# Nanobody substitutions at the serine face of acyl carrier protein

A serine at the start of a helix is the landmark of this site on the target, a bacterial acyl carrier protein. Around it lie aliphatic side chains and several acidic residues. The binder is a nanobody, and each trial makes one or more substitutions in the best design so far. All structures and outcomes here come from computational prediction, not from measurement.

Target sequence: MSEDIGVADRVVALLTQRLGILPEMVKPTAELAEDLGVDSVDAVEFTLGLEREFNVALPDQVIADVRTVQDVIDLVRERTRALSEAGRG

Starting nanobody: QVQLQESGGGLVQAGGSLRLSCAAAGRTISNYDIGWFRQAPGKEREFVGTMNWSGGRTYYADSVKGRFIISRDNAKNTVYLQMNSLKPEDTAVYYCAAAGEYRGYYPVYDYWGQGTQVTVSS

Backbone model:
Amino acid sequence: MSEDIGVADRVVALLTQRLGILPEMVKPTAELAEDLGVDSVDAVEFTLGLEREFNVALPDQVIADVRTVQDVIDLVRERTRALSEAGRG
Amino acid sequence: QVQLQESGGGLVQAGGSLRLSCAAAGRTISNYDIGWFRQAPGKEREFVGTMNWSGGRTYYADSVKGRFIISRDNAKNTVYLQMNSLKPEDTAVYYCAAAGEYRGYYPVYDYWGQGTQVTVSS
Repeated sequence: MSEDIGVADRVVALLTQRLGILPEMVKPTAELAEDLGVDSVDAVEFTLGLEREFNVALPDQVIADVRTVQDVIDLVRERTRALSEAGRG
Repeated sequence: QVQLQESGGGLVQAGGSLRLSCAAAGRTISNYDIGWFRQAPGKEREFVGTMNWSGGRTYYADSVKGRFIISRDNAKNTVYLQMNSLKPEDTAVYYCAAAGEYRGYYPVYDYWGQGTQVTVSS
């Protein structure tokens, strides 16, 4: 848990700094589309930003059911841990 | 069911310009988010740019940013890709695609055109 503290802050930074979403709106339970107004343009920019920021692959099948800010954080944590383990093999 | 047809491809010299058209039939494009993609021989299809359904917002891949412009003419039910300062690396089959729904937060591009060939000679 503590070793992943930076993931949440970096995800929030992408939403606030790249997409211009007000910080007070970015809650873990907020839905990206419904609550934060992420449209298709935002979605593409955000997803490419996540891949670049965290050096992970996020193909359509991986992100298909991601709805909330917390879902993103959880997914990125999962993908970065998997990448770390593959790197040692 | 929206049906898409690209046109306007061809041979152009490096530094030139070309405008692709994506004509829609069966449904109006005003309810669809539009993506442009391209595929060079032996490579995976890559994202070029996207425009939301309202037409006010776009996002482009870094490789084309500042050179390519997406526009939409709802009265003609057509989307355009203006390609300026073309490079040999832009040589590919170009596809338009439409998304009318989302899975989670990401658009689902279910409707694709047949593609139009763009060849940029040096």

Residues are numbered sequentially along each chain, not by an antibody scheme, and the target's serine is Ser40.

## CDR2 and CDR3 along the Ser40 helix

Trial 1 changes threonine 58 to valine and tyrosine 59 to leucine in CDR2, and tyrosine 105 to aspartate in CDR3. The variant is predicted to bind far more weakly than the starting design. Before the change, binder Thr58 only grazes target Val41, while binder Tyr59 lies against target Val44, Glu45 and Leu48. Binder Tyr105 sits among target Leu32, Ala43, Phe46, Ile63 and Val66, with a hydrogen bond to Thr47 and a main-chain hydrogen bond to Val66.

The variant has no reliable placement on the target. Burying a carboxylate in such a nonpolar pocket is probably costly, but this trial cannot separate the substitutions, and none is kept.

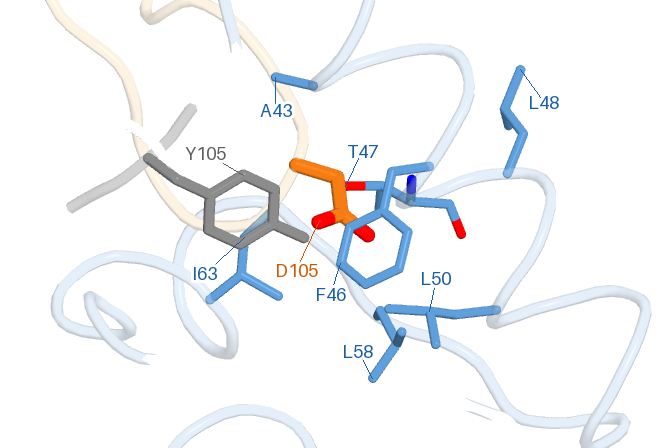
Tyrosine 105 to aspartate, laid onto the earlier pose near target Ala43, Phe46, Thr47 and Ile63, with the old side chain gray, the new one orange and target residues blue. The close-ups each come from a single predicted structure, whose polar contacts are dashed; the discussion ignores those that don't recur across predictions.

Trial 2 changes proline 107 to glutamate in CDR3, and predicted binding moves sharply downward. The proline rests against target Ser40, whereas the glutamate variant gives no dependable complex. Glutamate removes the ring that constrains the loop's backbone and brings negative charge toward an acidic face, and either could explain the loss. The proline stays.

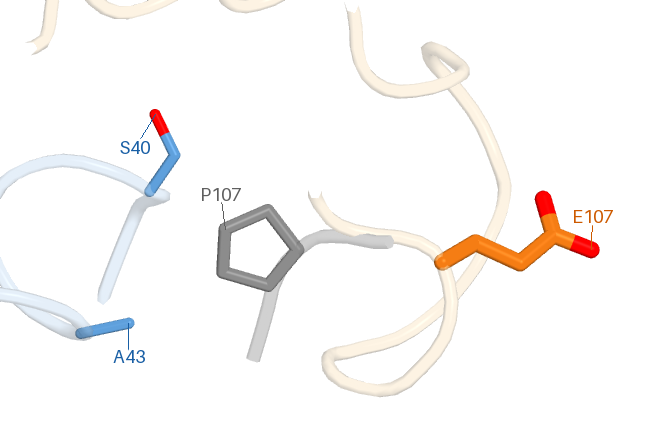
Proline 107 to glutamate, laid onto the earlier pose beside target Ser40 and Ala43.

In trial 3, the binder bearing tyrosine 59 to leucine alone is predicted to underperform the starting design. The tyrosine covers target Val44, Glu45 and Leu48, but the variant's position is too uncertain to assign contacts to leucine. A broad ring with a polar tip may suit this partly charged patch better than a shorter aliphatic chain. The loss is smaller than in trial 1, suggesting that the other substitutions there add to the damage. The starting design is retained.

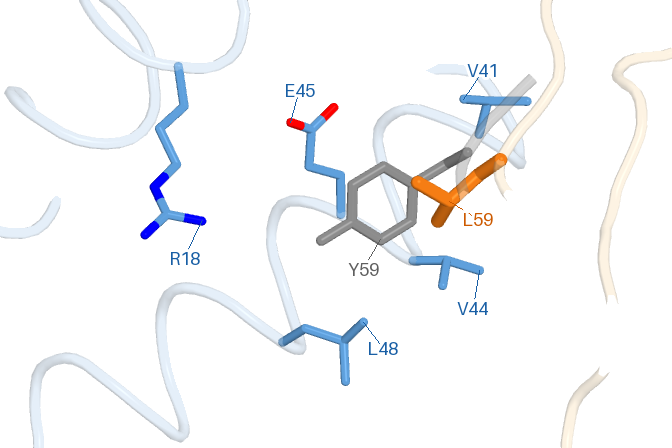
Tyrosine 59 to leucine, with target Val41, Val44, Glu45 and Leu48.

## The pocket at target Phe46 and its surroundings

Trial 4 changes tryptophan 53 to lysine and glycine 55 to serine in CDR2, together with tyrosine 105 to phenylalanine. Against the starting design, this variant is predicted to bind far more tightly. Binder position 53 has no persistent target contact before or after, and Ser55 gains only a glancing one with target Asp39. Binder Phe105 gives up the hydrogen bond to target Thr47, keeps the tyrosine's other contacts and also reaches target Val38. Elsewhere, binder Asn52 gains a hydrogen bond to target Ser40.

A ring without a hydroxyl may settle more easily into the nonpolar pocket, although the gain cannot be assigned to any one substitution. All three are carried forward in the best design so far.

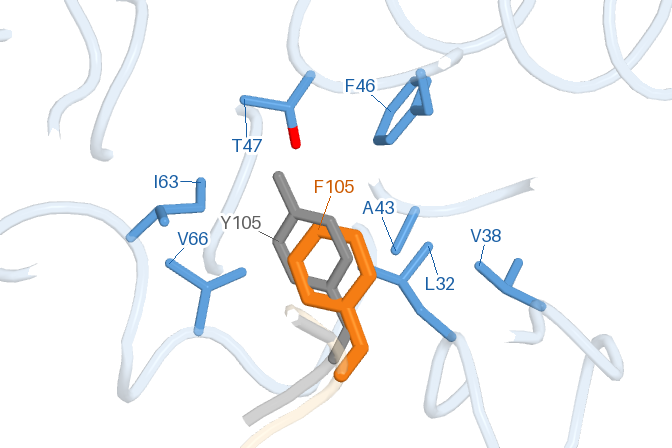
Tyrosine 105 to phenylalanine among target Leu32, Val38, Ala43, Phe46, Thr47, Ile63 and Val66.

Trial 5 combines aspartate 33 to glycine in CDR1 with phenylalanine 105 to leucine and tyrosine 106 to phenylalanine in CDR3. The direction of computed binding is steeply downward. In the best design so far, binder Asp33 hydrogen-bonds to target Ser40 and binder Phe105 occupies the pocket, while its neighbour Tyr106 lies across target Ala43, Val44, Thr47 and Ile63. The variant cannot be placed with confidence. Each substitution trims a contacting side chain, so their shares of the loss are unresolved, and all are discarded.

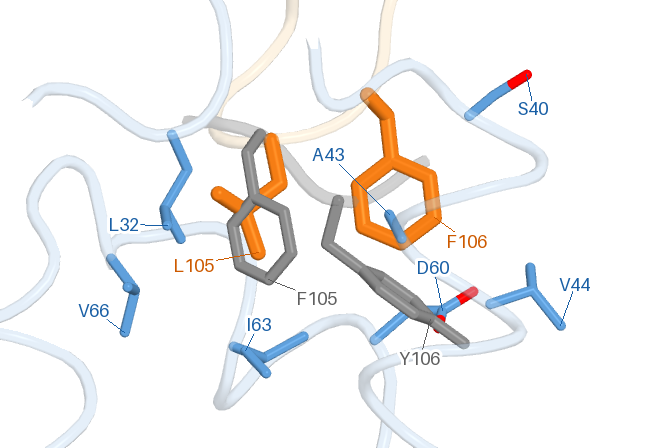
Phenylalanine 105 to leucine and tyrosine 106 to phenylalanine, with target Leu32, Ala43, Val44, Ile63 and Val66.

In trial 6, the binder bearing arginine 57 to lysine, arginine 103 to glutamine and tyrosine 106 to asparagine is expected to underperform the best design so far by a wide margin. Beforehand, Arg57 in CDR2 forms salt bridges with target Asp39 and Asp42, and Arg103 in CDR3 pairs with target Asp65. No trustworthy arrangement emerges afterward. Lysine has less reach than arginine, glutamine lacks its charge, and asparagine offers much less nonpolar surface than tyrosine. Any of these could contribute, and none is kept.

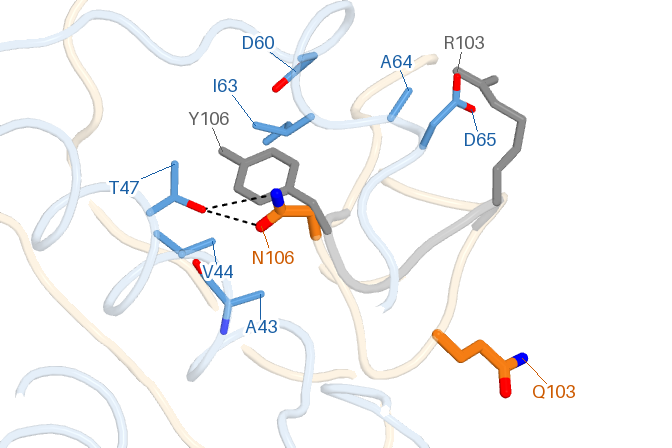
Tyrosine 106 to asparagine and arginine 103 to glutamine, with target Val44, Thr47, Ile63, Ala64 and Asp65.

Trial 7 changes only phenylalanine 105 to isoleucine, and the variant is modelled as binding far more weakly than the best design so far. The ring touches target Leu32, Val38, Ala43, Phe46, Ile63 and Val66, while the isoleucine variant has no well-defined bound position. Hydrophobicity alone therefore seems insufficient, perhaps because a shorter, branched side chain cannot fill the pocket. Phenylalanine remains.

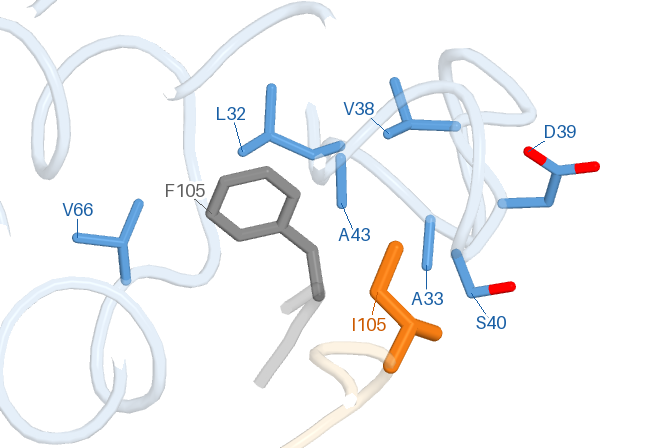
Phenylalanine 105 to isoleucine, with target Leu32, Val38, Ala43 and Val66.

Trial 8 changes tyrosine 106 to isoleucine, which sends predicted binding far downward. The tyrosine spans from Ala43, Val44 and Thr47 on one target helix to Ile63 on another. With isoleucine the complex is too uncertain to describe, and a compact side chain plausibly cannot cover that distance. The substitution is dropped.

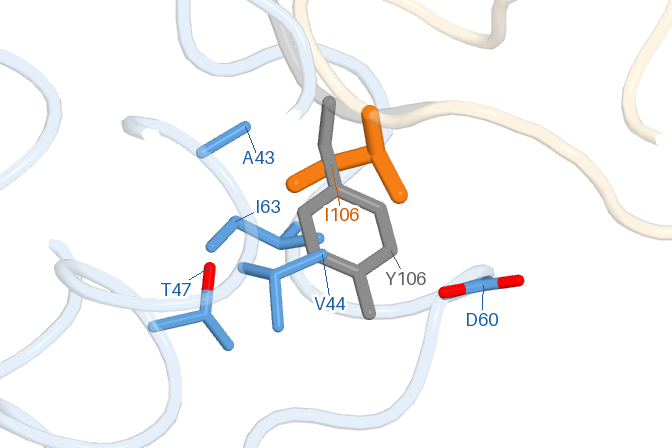
Tyrosine 106 to isoleucine, with target Ala43, Val44, Thr47, Asp60 and Ile63.

## Target Ser40, Ala64 and the neighbouring aspartates

In trial 9, the binder bearing aspartate 33 to alanine is predicted to underperform the best design so far. The aspartate presses against target Ser40 and hydrogen-bonds to it, whereas alanine only brushes it. A methyl group cannot accept a hydrogen bond, which probably accounts for the decline. Aspartate is retained.

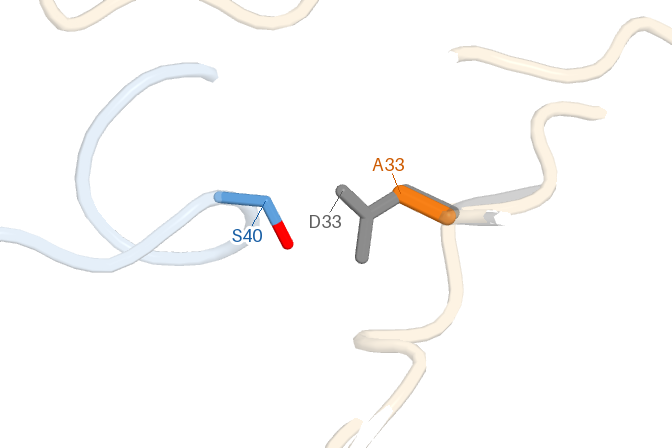
Aspartate 33 to alanine beside target Ser40.

Trial 10 changes valine 108 to leucine in CDR3, and the variant is computed to bind more tightly than the best design so far. Both side chains rest on target Ala64, so no new partner explains the gain. The longer leucine may simply cover the alanine's methyl group more closely. It is carried forward.

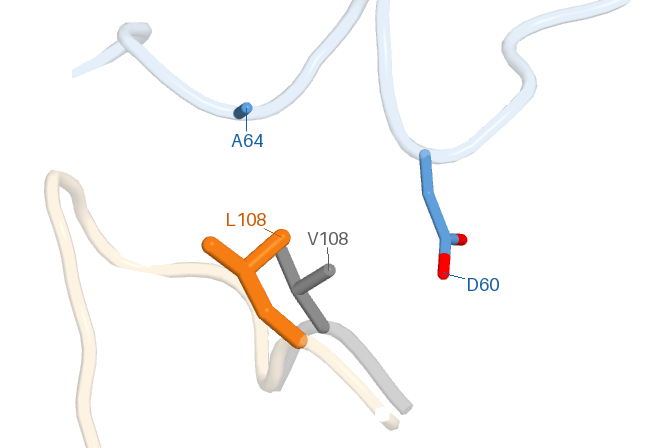
Valine 108 to leucine, with target Asp60 and Ala64.

Trial 11 changes arginine 57 to methionine, and expected binding shifts downward. The arginine lies along target Val41 and forms salt bridges with target Asp39 and Asp42. Methionine loses the bridges and hardly reaches the valine. Since it is also long and flexible, the missing positive charge is the likely cause. Arginine stays.

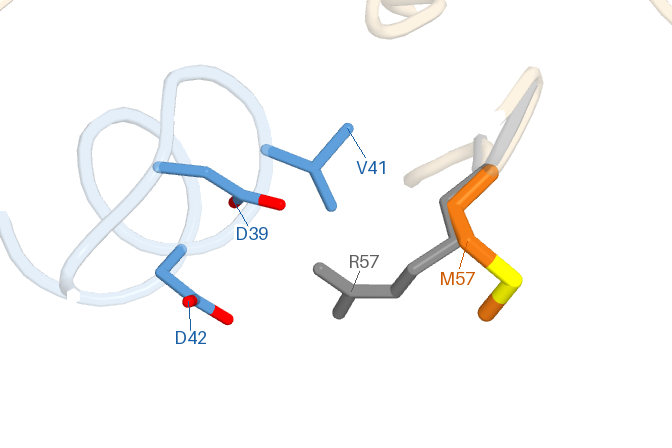
Arginine 57 to methionine, with target Asp39, Val41 and Asp42.

## CDR3 in the pocket and along its rim

In trial 12, the binder bearing phenylalanine 105 to leucine alone is predicted to fall far short of the best design so far. Phenylalanine fills the pocket and makes a main-chain hydrogen bond to target Val66, but the leucine variant finds no reliable seat. Isoleucine fares similarly despite branching differently, which suggests that the pocket needs the size and flatness of a ring. This substitution could by itself explain a large loss in trial 5, and it is not kept.

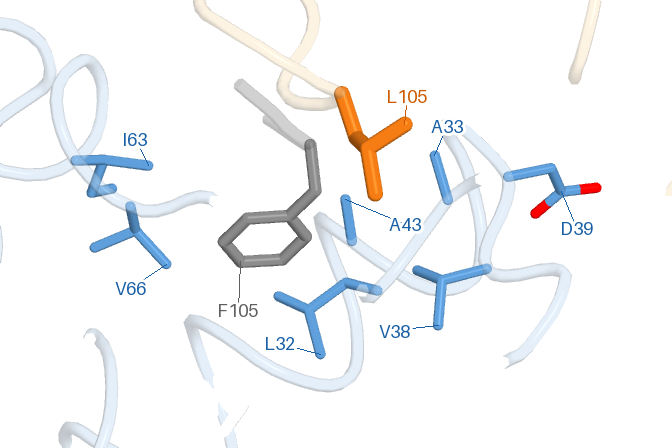
Phenylalanine 105 to leucine, with target Leu32, Val38, Ala43, Ile63 and Val66.

Trial 13 changes tyrosine 102 to lysine, and the variant is predicted to bind more tightly than the best design so far. The tyrosine at this stage only skims target Ser40, and lysine touches target Ala33 just as lightly. Binder Phe105 also loses its contact with target Val38. These contacts do not explain the gain, although added positive charge may complement the acidic target at longer range. Lysine is carried forward.

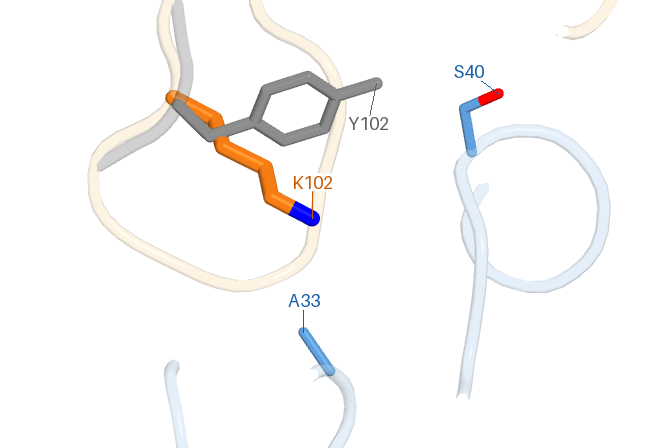
Tyrosine 102 to lysine, with target Ala33 and Ser40.

Trial 14 combines aspartate 33 to glutamate, proline 107 to phenylalanine and leucine 108 to phenylalanine. Modelled binding turns sharply downward. Binder Glu33 preserves the hydrogen bond to target Ser40, and binder Phe107 still touches that serine. Binder Phe108 extends beyond target Ala64 to Asp60 and Ile63.

However, binder Gly104 loses its main-chain hydrogen bond to target Ala64, and binder Phe105 loses contact with target Ile63. The added bulk may displace the centre of the loop, though no substitution is isolated here. All are discarded.

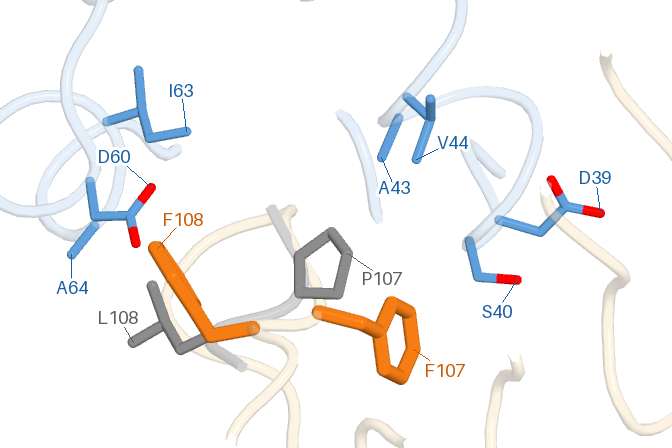
Leucine 108 to phenylalanine and proline 107 to phenylalanine, with target Ser40, Val44, Asp60, Ile63 and Ala64.

In trial 15, the binder bearing glycine 104 to aspartate is expected to perform far below the best design so far. The glycine's main-chain bond to target Ala64 gives way to faint contacts with target Ala33 and Arg67. Binder Arg103 loses its salt bridge to target Asp65, and binder Phe105 its main-chain bond to target Val66. New contacts from binder Phe105 to target Val38 and from binder Tyr106 to target Asp60, the latter including a hydrogen bond, do not compensate. Glycine probably allows a close backbone approach that a charged side chain obstructs, and it is retained.

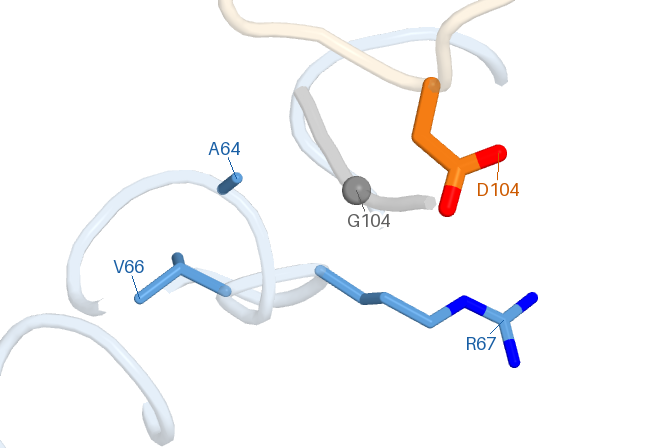
Glycine 104 to aspartate, with target Ala64, Val66 and Arg67.

Trial 16 changes tyrosine 106 to arginine, and the variant is predicted to bind far more weakly than the best design so far. Arginine still touches target Ala43 and Thr47 and adds a salt bridge to Asp60, but it loses Val44 and Ile63. Binder Tyr59 picks up contact with target Val44. Together with the isoleucine result, this suggests that broad aromatic packing matters more here than a new charge pair. Tyrosine stays.

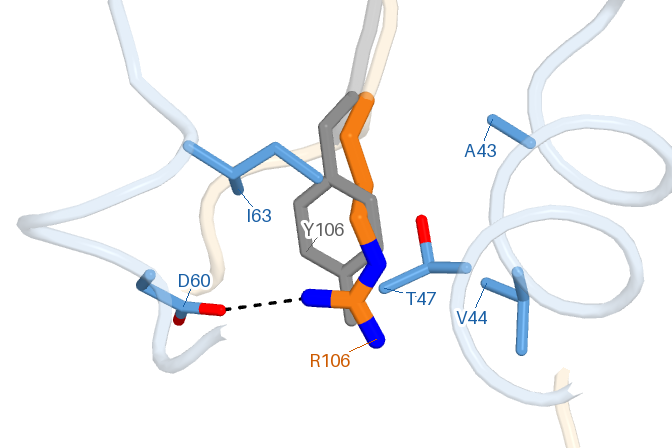
Tyrosine 106 to arginine, with target Ala43, Val44, Thr47, Asp60 and Ile63.

## The whole interface

The best design overall comes from trial 13. It carries tryptophan 53 to lysine, glycine 55 to serine, tyrosine 102 to lysine, tyrosine 105 to phenylalanine and valine 108 to leucine. Its predicted binding is far better than that of the starting design, and its interface is modelled with confidence.

Final nanobody: QVQLQESGGGLVQAGGSLRLSCAAAGRTISNYDIGWFRQAPGKEREFVGTMNKSSGRTYYADSVKGRFIISRDNAKNTVYLQMNSLKPEDTAVYYCAAAGEKRGFYPLYDYWGQGTQVTVSS

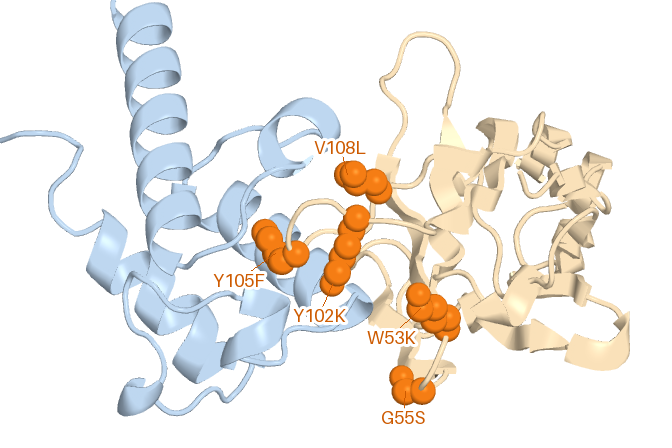
The final complex, with the target pale blue, the binder pale orange and side chains that differ from the start as orange spheres.

The predictions favor a binder built around adjacent aromatic residues in CDR3, with Phe105 in the nonpolar pocket and Tyr106 spanning target Val44 and Ile63. Binder Gly104 and Pro107 appear to hold this loop where its backbone can bond to target Ala64 and Val66. At the loop's edges, leucine is preferred to valine at position 108, and lysine to tyrosine at 102.

Outside CDR3, the favored binder has a hydrogen-bond acceptor at position 33 for target Ser40, arginine at 57 for target Asp39 and Asp42, and tyrosine at 59 against target Glu45. It also has salt bridges from its Arg103 and Asp62 to target Asp65 and Arg52, respectively, although neither is tested alone.

The predictions disfavor aliphatic replacements for the binder's rings at 59, 105 and 106, removal of the polar groups at 33 and 57, and acidic side chains at 104 and 107. Positive charge can suit this acidic target, but not at the expense of the aromatic packing at binder position 106.